The nanobody covered a largely helical, charge-rich surface of a PSP1 C-terminal domain-containing protein from Planctomycetaceae, together with adjoining strand and loop residues. All structures and outcomes here were computed, not measured, with each effect judged by comparing predicted interfaces.

Target sequence, possibly a single domain: MIALVRYGVIPEVARCEVPESLAIQRGDRVVIQTHRGLVLGTVLDQVKVSPEPGESGPPAPSSTVVRLATADDERGEQDLKSEAAAAFAEWNERIHSWKLDLQLIDLEWTLDRGKQVLYVLNDRGPDCTTLALRAAAAGLGVIEVQPVSSEGVVTLPSGGGGGCGSCGSGH

Starting nanobody (VHH): QVQLQESGGGLVQAGGSLRLSCAASGSTVSTNTVTWYRQAPGKQREWVATMYPNGRTYYASSVEGRFTLSRDNAKNTVYLQMNSLKPEDTAVYYCNLHKGISSYWGQGTQVTVSS

Here is the predicted structure of the unmutated complex.
């Protein structure tokens, strides 16, 4: 069973494997494990995995529903959102001081605080890569720079969109 | 210059308790977010618990109910009380202070829980 889960302040939809022991329905708030880490999301739908004749088996989902969200998870997300909002101006100052032609439009933490995602409007890949490299060199933690357009999240080649997000290992 | 010093680690039997301390200088624990992480050999660093300036605390599900954060603002120190310790809690524990977008780390303190 695969759940479609909407997550992120600039929303994306993840295809999530659902554990057989877990009953979920549309509208449920869930904690999911993604490539970014643990995040909260909203279940949009469930789909059956049914290989048809002439199809290779469906690709394994890259994400997993871990559990239903608790009240603590929801409060934690709100505190993380507040922390991100308080950091917004300082991130803008750094982008300006590094002379990057990027417009920061939002940011968020993963629920497990493993990563910050910085959403930028200008999707010129070199400046996104430079932001990630500069932040890593400055010891600002693990960040992912995610370009956004008027149509939502934009996927870039691994070097442009957040490939250096893990560079913030700080030791 | 912000500096963090962890202390209180050691060897303890399963079921025992330890209290870790994170003493800060150059910044205050009451106005910044303080987080404990841990890293076991061969594993990625794992979030353990976070204390926000407003005093709210959050815990990873693996430690909830067993670990408790507190702080002493006069000593500029955050504490992690670890009860009912398990061998799975064996790791180097790191304190992190997040001041604005800047992240500061201590050197870590080893916790070893024997069965």
């Amino acid at each position: 069973m695969i759940a479609l889960v909407r997550y992120g302040v600039i929303p994306e939809v993840a295809r999530c494997e659902v554990p057989e022991s877990l009953a979920i329905q549309r509208g449920d708030r869930v904690v999911i494990q993604t490539h970014r880490g643990l995040v909260l999301g909203t279940v949009l739908d469930q789909v059956k995995v049914s290989p048809e004749p002439g199809e290779s088996g469906p690709p394994a989902p890259s994400s997993t529903v871990v559990r239903l969200a608790t009240a603590d998870d929801e409060r934690g997300e709100q505190d993380l959102k507040s922390e991100a909002a308080a950091a917004f101006a300082e991130w803008n100052e750094r982008i300006h001081s590094w002379k990057l032609d990027l417009q920061l439009i939002d940011l968020e933490w993963t629920l497990d605080r493993g990563k910050q995602v910085l959403y930028v409007l200008n999707d010129r890949g070199p400046d996104c890569t430079t932001l990630a490299l500069r932040a890593a060199a400055a010891g600002l933690g693990v960040i992912e720079v995610q370009p956004v357009s008027s149509e939502g999240v934009v996927t870039l080649p691994s070097g442009g969109g957040g490939g250096c997000g893990s560079c913030g290992s700080g030791h | 210059q912000v500096q963090l010093q962890e202390s209180g680690g050691g060897l303890v039997q399963a079921g025992g308790s330890l209290r870790l301390s994170c003493a800060a200088s150059g910044s205050t624990v009451s106005t910044n977010t303080v987080t404990w992480y841990r890293q076991a050999p061969g594993k990625q660093r794992e979030w353990v618990a976070t204390m926000y300036p407003n005093g709210r605390t959050y815990y990873a599900s693996s430690v909830e109910g067993r670990f408790t954060l507190s702080r002493d603002n006069a000593k500029n120190t955050v504490y992690l009380q670890m009860n009912s310790l398990k061998p799975e809690d064996t790791a180097v524990y790191y304190c992190n202070l997040h001041k604005g977008i800047s992240s500061y780390w201590g050197q870590g303190t080893q916790v070893t829980v024997s069965s």

Residues are numbered sequentially along each chain, not by an antibody scheme. Each variant carried one binder mutation and was compared with the current lead, initially the starting nanobody.

When T33I was introduced into CDR1, predicted binding declined sharply. Binder Thr33 had only grazed target Glu83 and Arg113, and the variant could not be placed reliably on the target. Isoleucine adds bulk and removes a hydroxyl, probably a poor trade beside charged side chains.

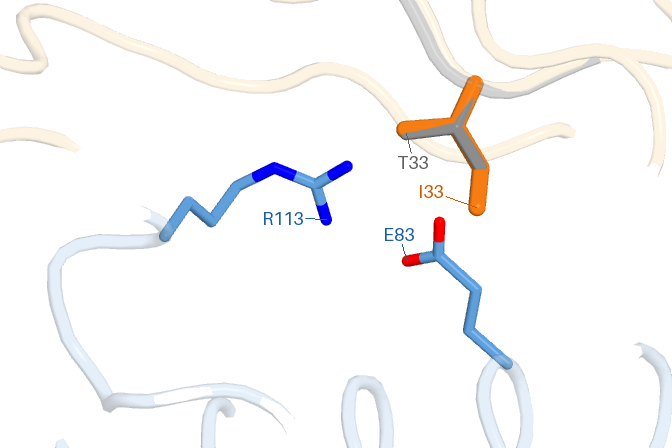
T33I beside target Glu83 and Arg113, with the old side chain in gray, the new one in orange and target residues in blue. The close-ups each come from a single predicted structure, whose polar contacts are dashed; the text counts only contacts that most of the models share.

With T33K at the same position, affinity was expected to decrease greatly. Lysine could in principle pair with target Glu83, but no dependable complex emerged. Its length, or a positive charge so near target Arg113, may have outweighed that attraction.

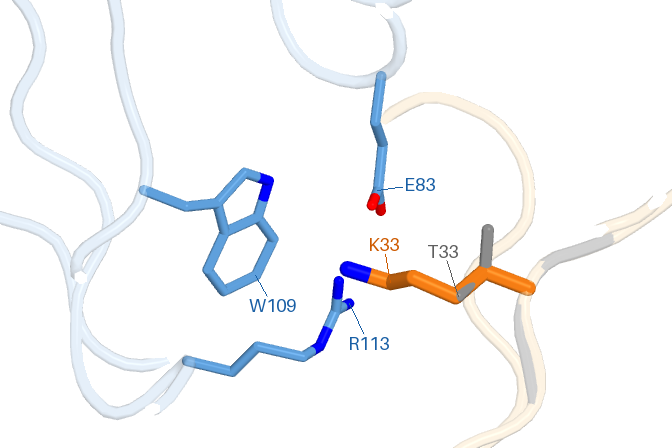
T33K with target Glu83, Trp109 and Arg113.

Binding was next modelled for H98E in CDR3, and the result was a large loss. Binder His98 had rested against Trp109 on a target strand, while the glutamate variant had no clear binding mode. A carboxylate is likely a poor substitute for a ring against tryptophan, especially with target Glu83 nearby.

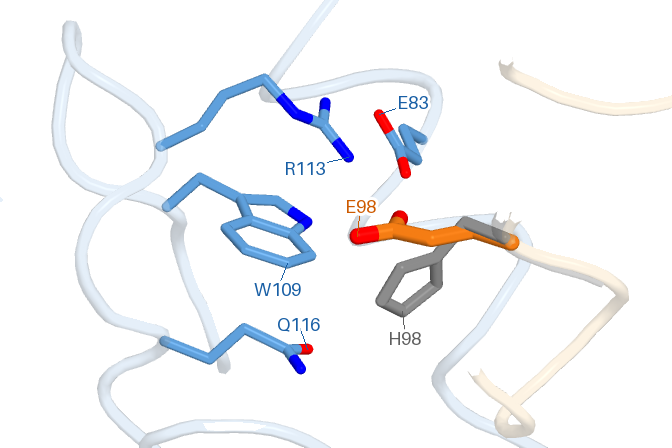
H98E with target Glu83, Trp109, Arg113 and Gln116.

Under Y52W in CDR2, the predicted interface became much weaker. Binder Tyr52 had lain against target Asp79 and hydrogen-bonded to target Arg113. With tryptophan the placement was uncertain, suggesting that the larger double ring did not fit this space.

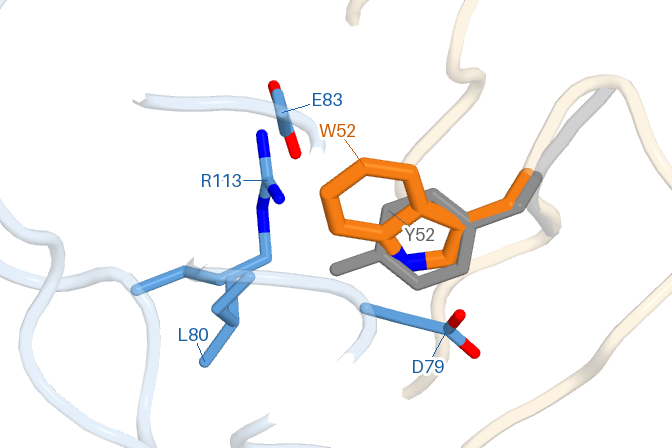
Y52W with target Asp79, Leu80, Glu83 and Arg113.

The binder was then modified through T50V, also in CDR2, and its computed affinity fell steeply. Binder Thr50 had sat against target Arg113, and the variant found no convincing position. Valine is nearly the same shape as threonine, so the loss of polarity beside the arginine was a plausible cause.

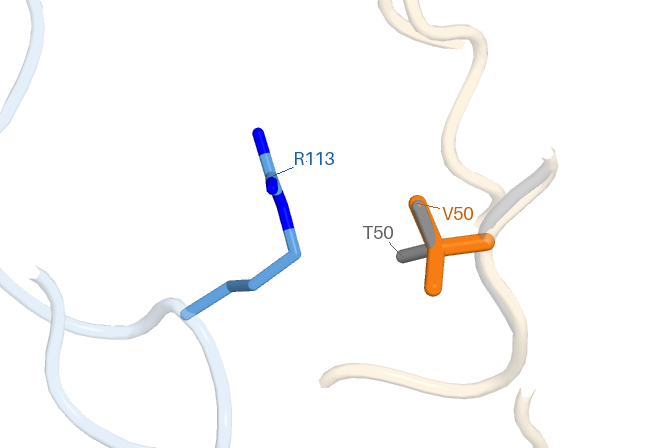
T50V beside target Arg113.

When T35N was introduced into CDR1, predicted binding declined heavily. Binder Thr35 had made only light contact with target Arg113, yet the variant could not be docked with any certainty. So slight a contact did not explain so large an effect.

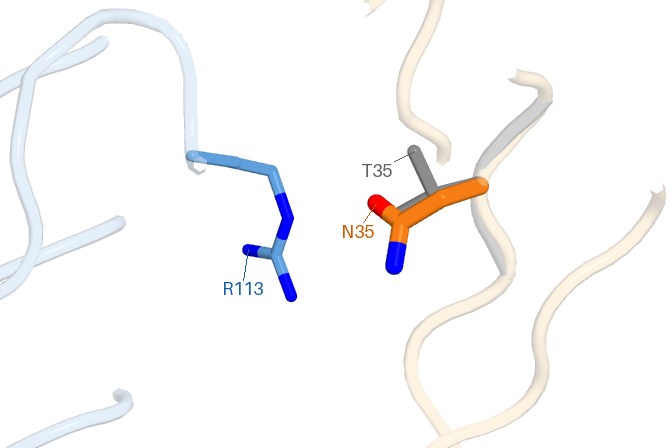
T35N beside target Arg113.

With I101M in CDR3, affinity was expected to drop substantially. Binder Ile101 had nestled among target Ala87, Glu90, Trp91, Arg94 and Leu140, with its backbone hydrogen-bonded to Glu90. Methionine gave no trustworthy arrangement. Although also hydrophobic, it is longer and more flexible, and perhaps filled this patch less snugly.

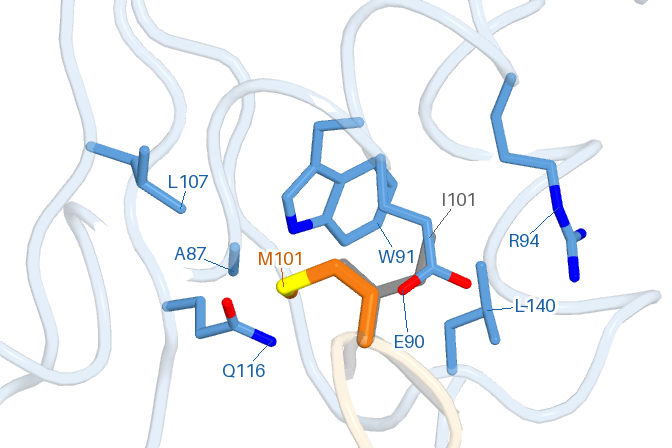
I101M with target residues including Ala87, Glu90, Trp91, Arg94 and Leu140.

Modelling of Y58T in CDR2 showed a large loss relative to the current lead. Binder Tyr58 had lain along target Arg75, Gly76 and Asp79, hydrogen-bonding to Asp79 and the Arg75 backbone. The variant's position was unresolved. Threonine keeps a hydroxyl but probably lacked the reach and flat face needed to cover this helix.

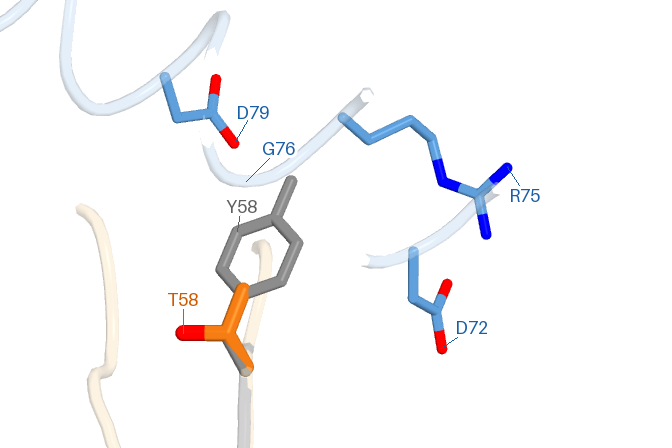
Y58T with target Asp72, Arg75, Gly76 and Asp79.

Under I101L, the computed interface became far weaker. The contacts of binder Ile101 around target Trp91 and Leu140 gave way to an ill-defined complex. Leucine has the same volume as isoleucine but branches farther from the backbone. Together with the methionine result, this suggested that shape mattered here beyond hydrophobicity alone.

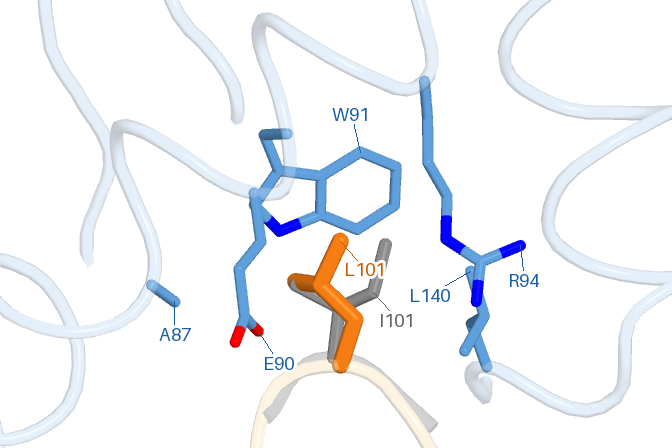
I101L with target Ala87, Glu90, Trp91, Arg94 and Leu140.

Through T33Q, the binder's predicted affinity fell markedly. Glutamine might have turned the glancing contacts with target Glu83 and Arg113 into hydrogen bonds, but no reliable complex formed in the model. Hydrophobic, charged and neutral polar replacements had all fared badly, and all were larger than threonine, pointing to limited room.

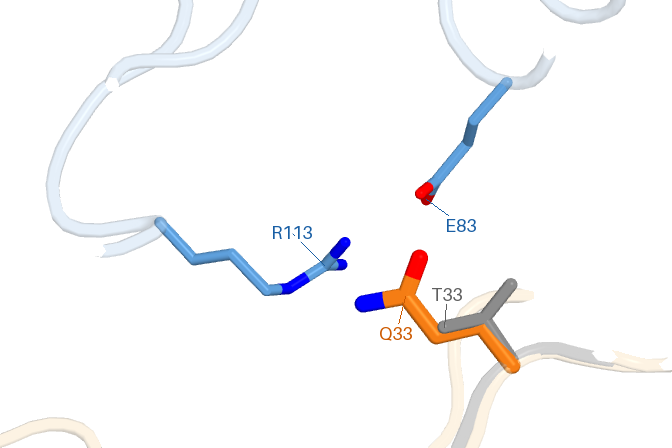
T33Q beside target Glu83 and Arg113.

When Y52F was introduced, predicted binding improved greatly, and this variant became the current lead. Removing the hydroxyl cost the hydrogen bond to target Arg113, but the ring stayed against target Asp79 and now met target Leu80 as well. Binder Thr33 gained a hydrogen bond to target Glu83, binder Asn54 gained one to target Asp79, and binder Thr35 settled against target Arg113.

Meanwhile, binder Trp47 lost its contact with target Arg113, and binder Tyr58 gave up its contact with target Arg75 and its hydrogen bond to Asp79. The smaller, less polar ring apparently let the interface reseat, so the gain probably reflected more than the new leucine contact.

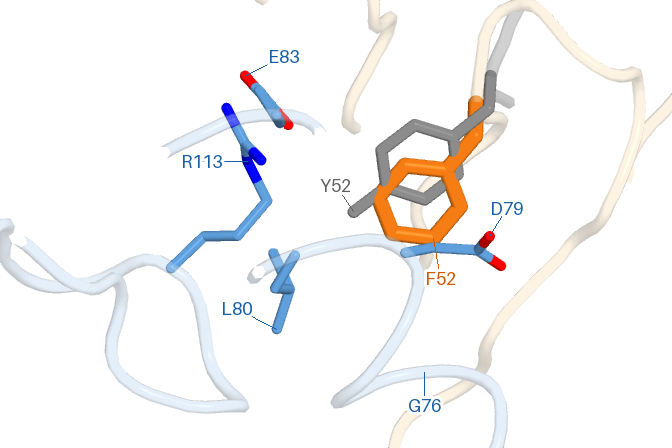
Y52F with target Gly76, Asp79, Leu80, Glu83 and Arg113.

With Y58N added to that lead, affinity was expected to decrease sharply. Binder Tyr58 had by then shifted to lie against target Asp72, Asp73, Gly76 and Leu111, hydrogen-bonding to Asp73. Asparagine left the binding mode in doubt. As with threonine, a short polar side chain seemed unable to replace the broad ring.

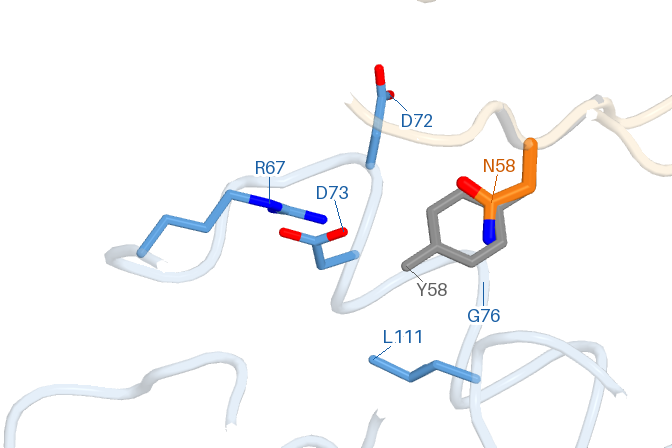
Y58N with target Arg67, Asp72, Asp73, Gly76 and Leu111.

Binding was then computed for F52M, and the result was a major loss. Binder Phe52 had covered target Asp79 and Leu80, whereas the methionine variant had no well-defined placement. A flexible chain presumably could not reproduce the ring's rigid, flat surface.

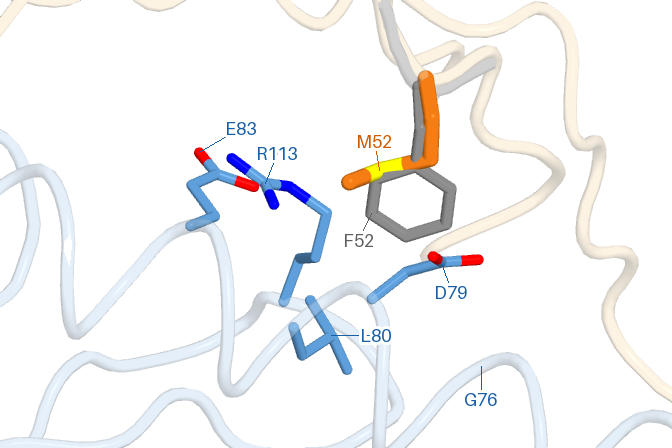
F52M with target Gly76, Asp79, Leu80, Glu83 and Arg113.

Under F52L, the modelled interface became much weaker. Leucine is hydrophobic but shorter and nonplanar, and no credible complex preserved the contacts with target Asp79 and Leu80. Across its variants, position 52 appeared to prefer a single aromatic ring, best without a hydroxyl.

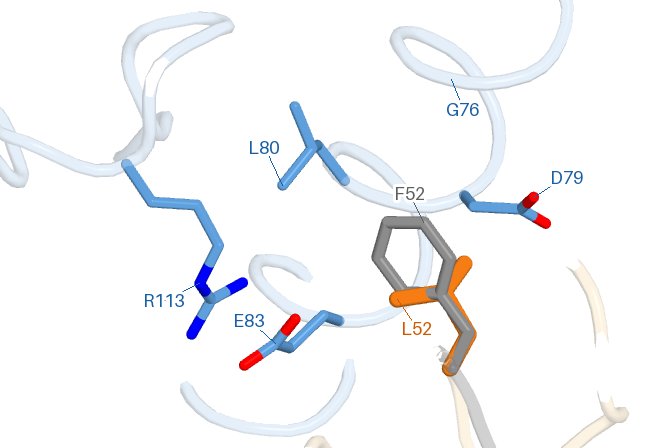
F52L with target Gly76, Asp79, Leu80, Glu83 and Arg113.

The binder was next modified through G100T in CDR3, and its predicted affinity rose, making this the current lead with Y52F retained. Binder Gly100 had merely brushed target Glu90, while threonine fitted against both Ala87 and Glu90. Neighbouring binder Ile101 lost its contact with target Ala87 and its backbone hydrogen bond to Glu90. The added side-chain surface, and perhaps a stiffer loop, seemed to more than compensate.

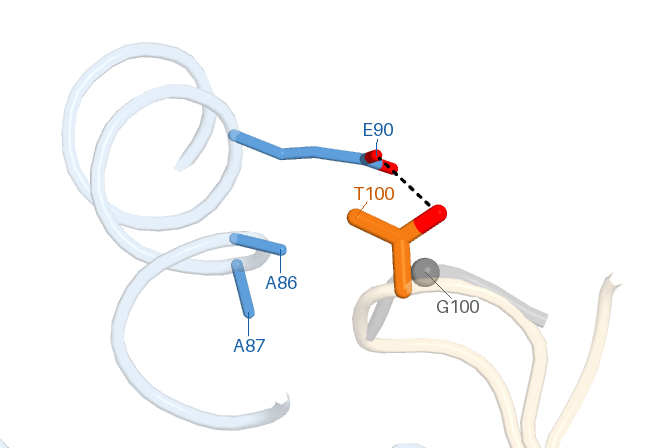
G100T with target Ala86, Ala87 and Glu90.

When T50V was introduced into this lead, predicted binding declined steeply. Valine kept threonine's contact with target Arg113, and binder Ile101 regained target Ala87. However, binder Thr35 no longer lay snugly against Arg113, and binder Tyr58 lost both its contact and its hydrogen bond with target Asp73. As valine had fared poorly in both backgrounds, the hydroxyl may have helped organize the surroundings of the arginine, though the contacts did not show how.

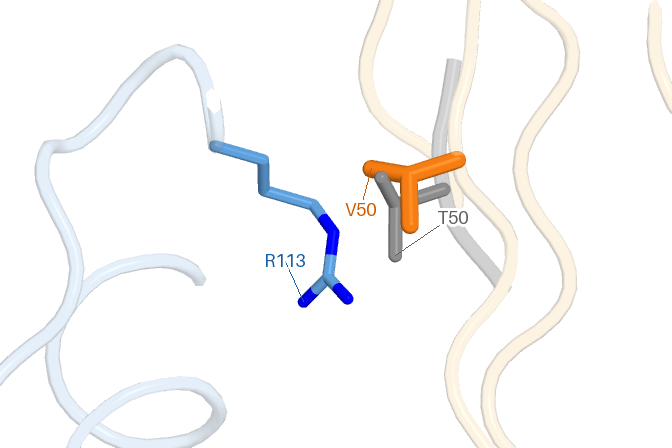
T50V next to target Arg113.

The best design overall carried Y52F and G100T. It had a confidently modelled interface and was predicted to bind far better than the starting nanobody.

Final sequence: QVQLQESGGGLVQAGGSLRLSCAASGSTVSTNTVTWYRQAPGKQREWVATMFPNGRTYYASSVEGRFTLSRDNAKNTVYLQMNSLKPEDTAVYYCNLHKTISSYWGQGTQVTVSS

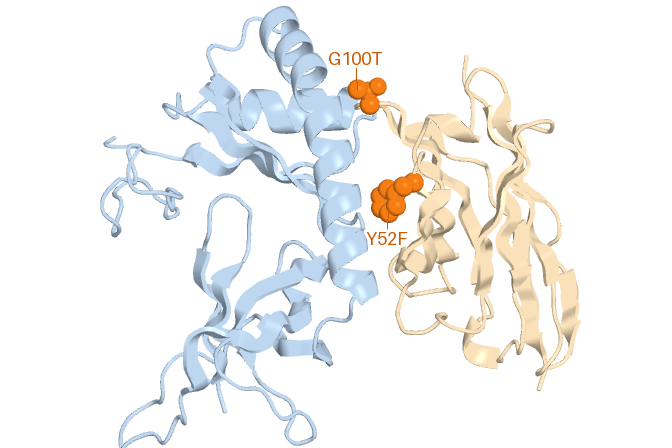
The whole final complex, with the target in pale blue, the binder in pale orange and the side chains that differ from the start as orange spheres.

For this target, the predictions favored aromatic rings along the acidic helical surface: binder Phe52 against target Asp79 and Leu80, and binder Tyr58 across target Gly76 and Leu111 with a hydrogen bond to Asp73. Binder Asn54 and Arg56, neither of them varied, gave target Asp79 a hydrogen bond and a salt bridge. Binder framework Glu64 remained near the like-charged target Asp72, an untested possible liability.

Around target Arg113, the models favored small, hydroxyl-bearing threonines at binder positions 33, 35 and 50. In the final complex, Thr33 hydrogen-bonded to target Glu83 and Thr35 to Arg113, while binder framework Tyr37 bonded to the Arg113 backbone and Trp47 lay against target Asp112. In CDR3, the preferred residues were His98 against target Trp109, Thr100 against target Ala87 and Glu90, and Ile101 against the patch around target Trp91 and Leu140.

The predictions argued against larger side chains at binder position 33, asparagine at 35, valine at 50, tryptophan or nonaromatic residues at 52, short polar residues at 58, glutamate at 98, and leucine or methionine at 101.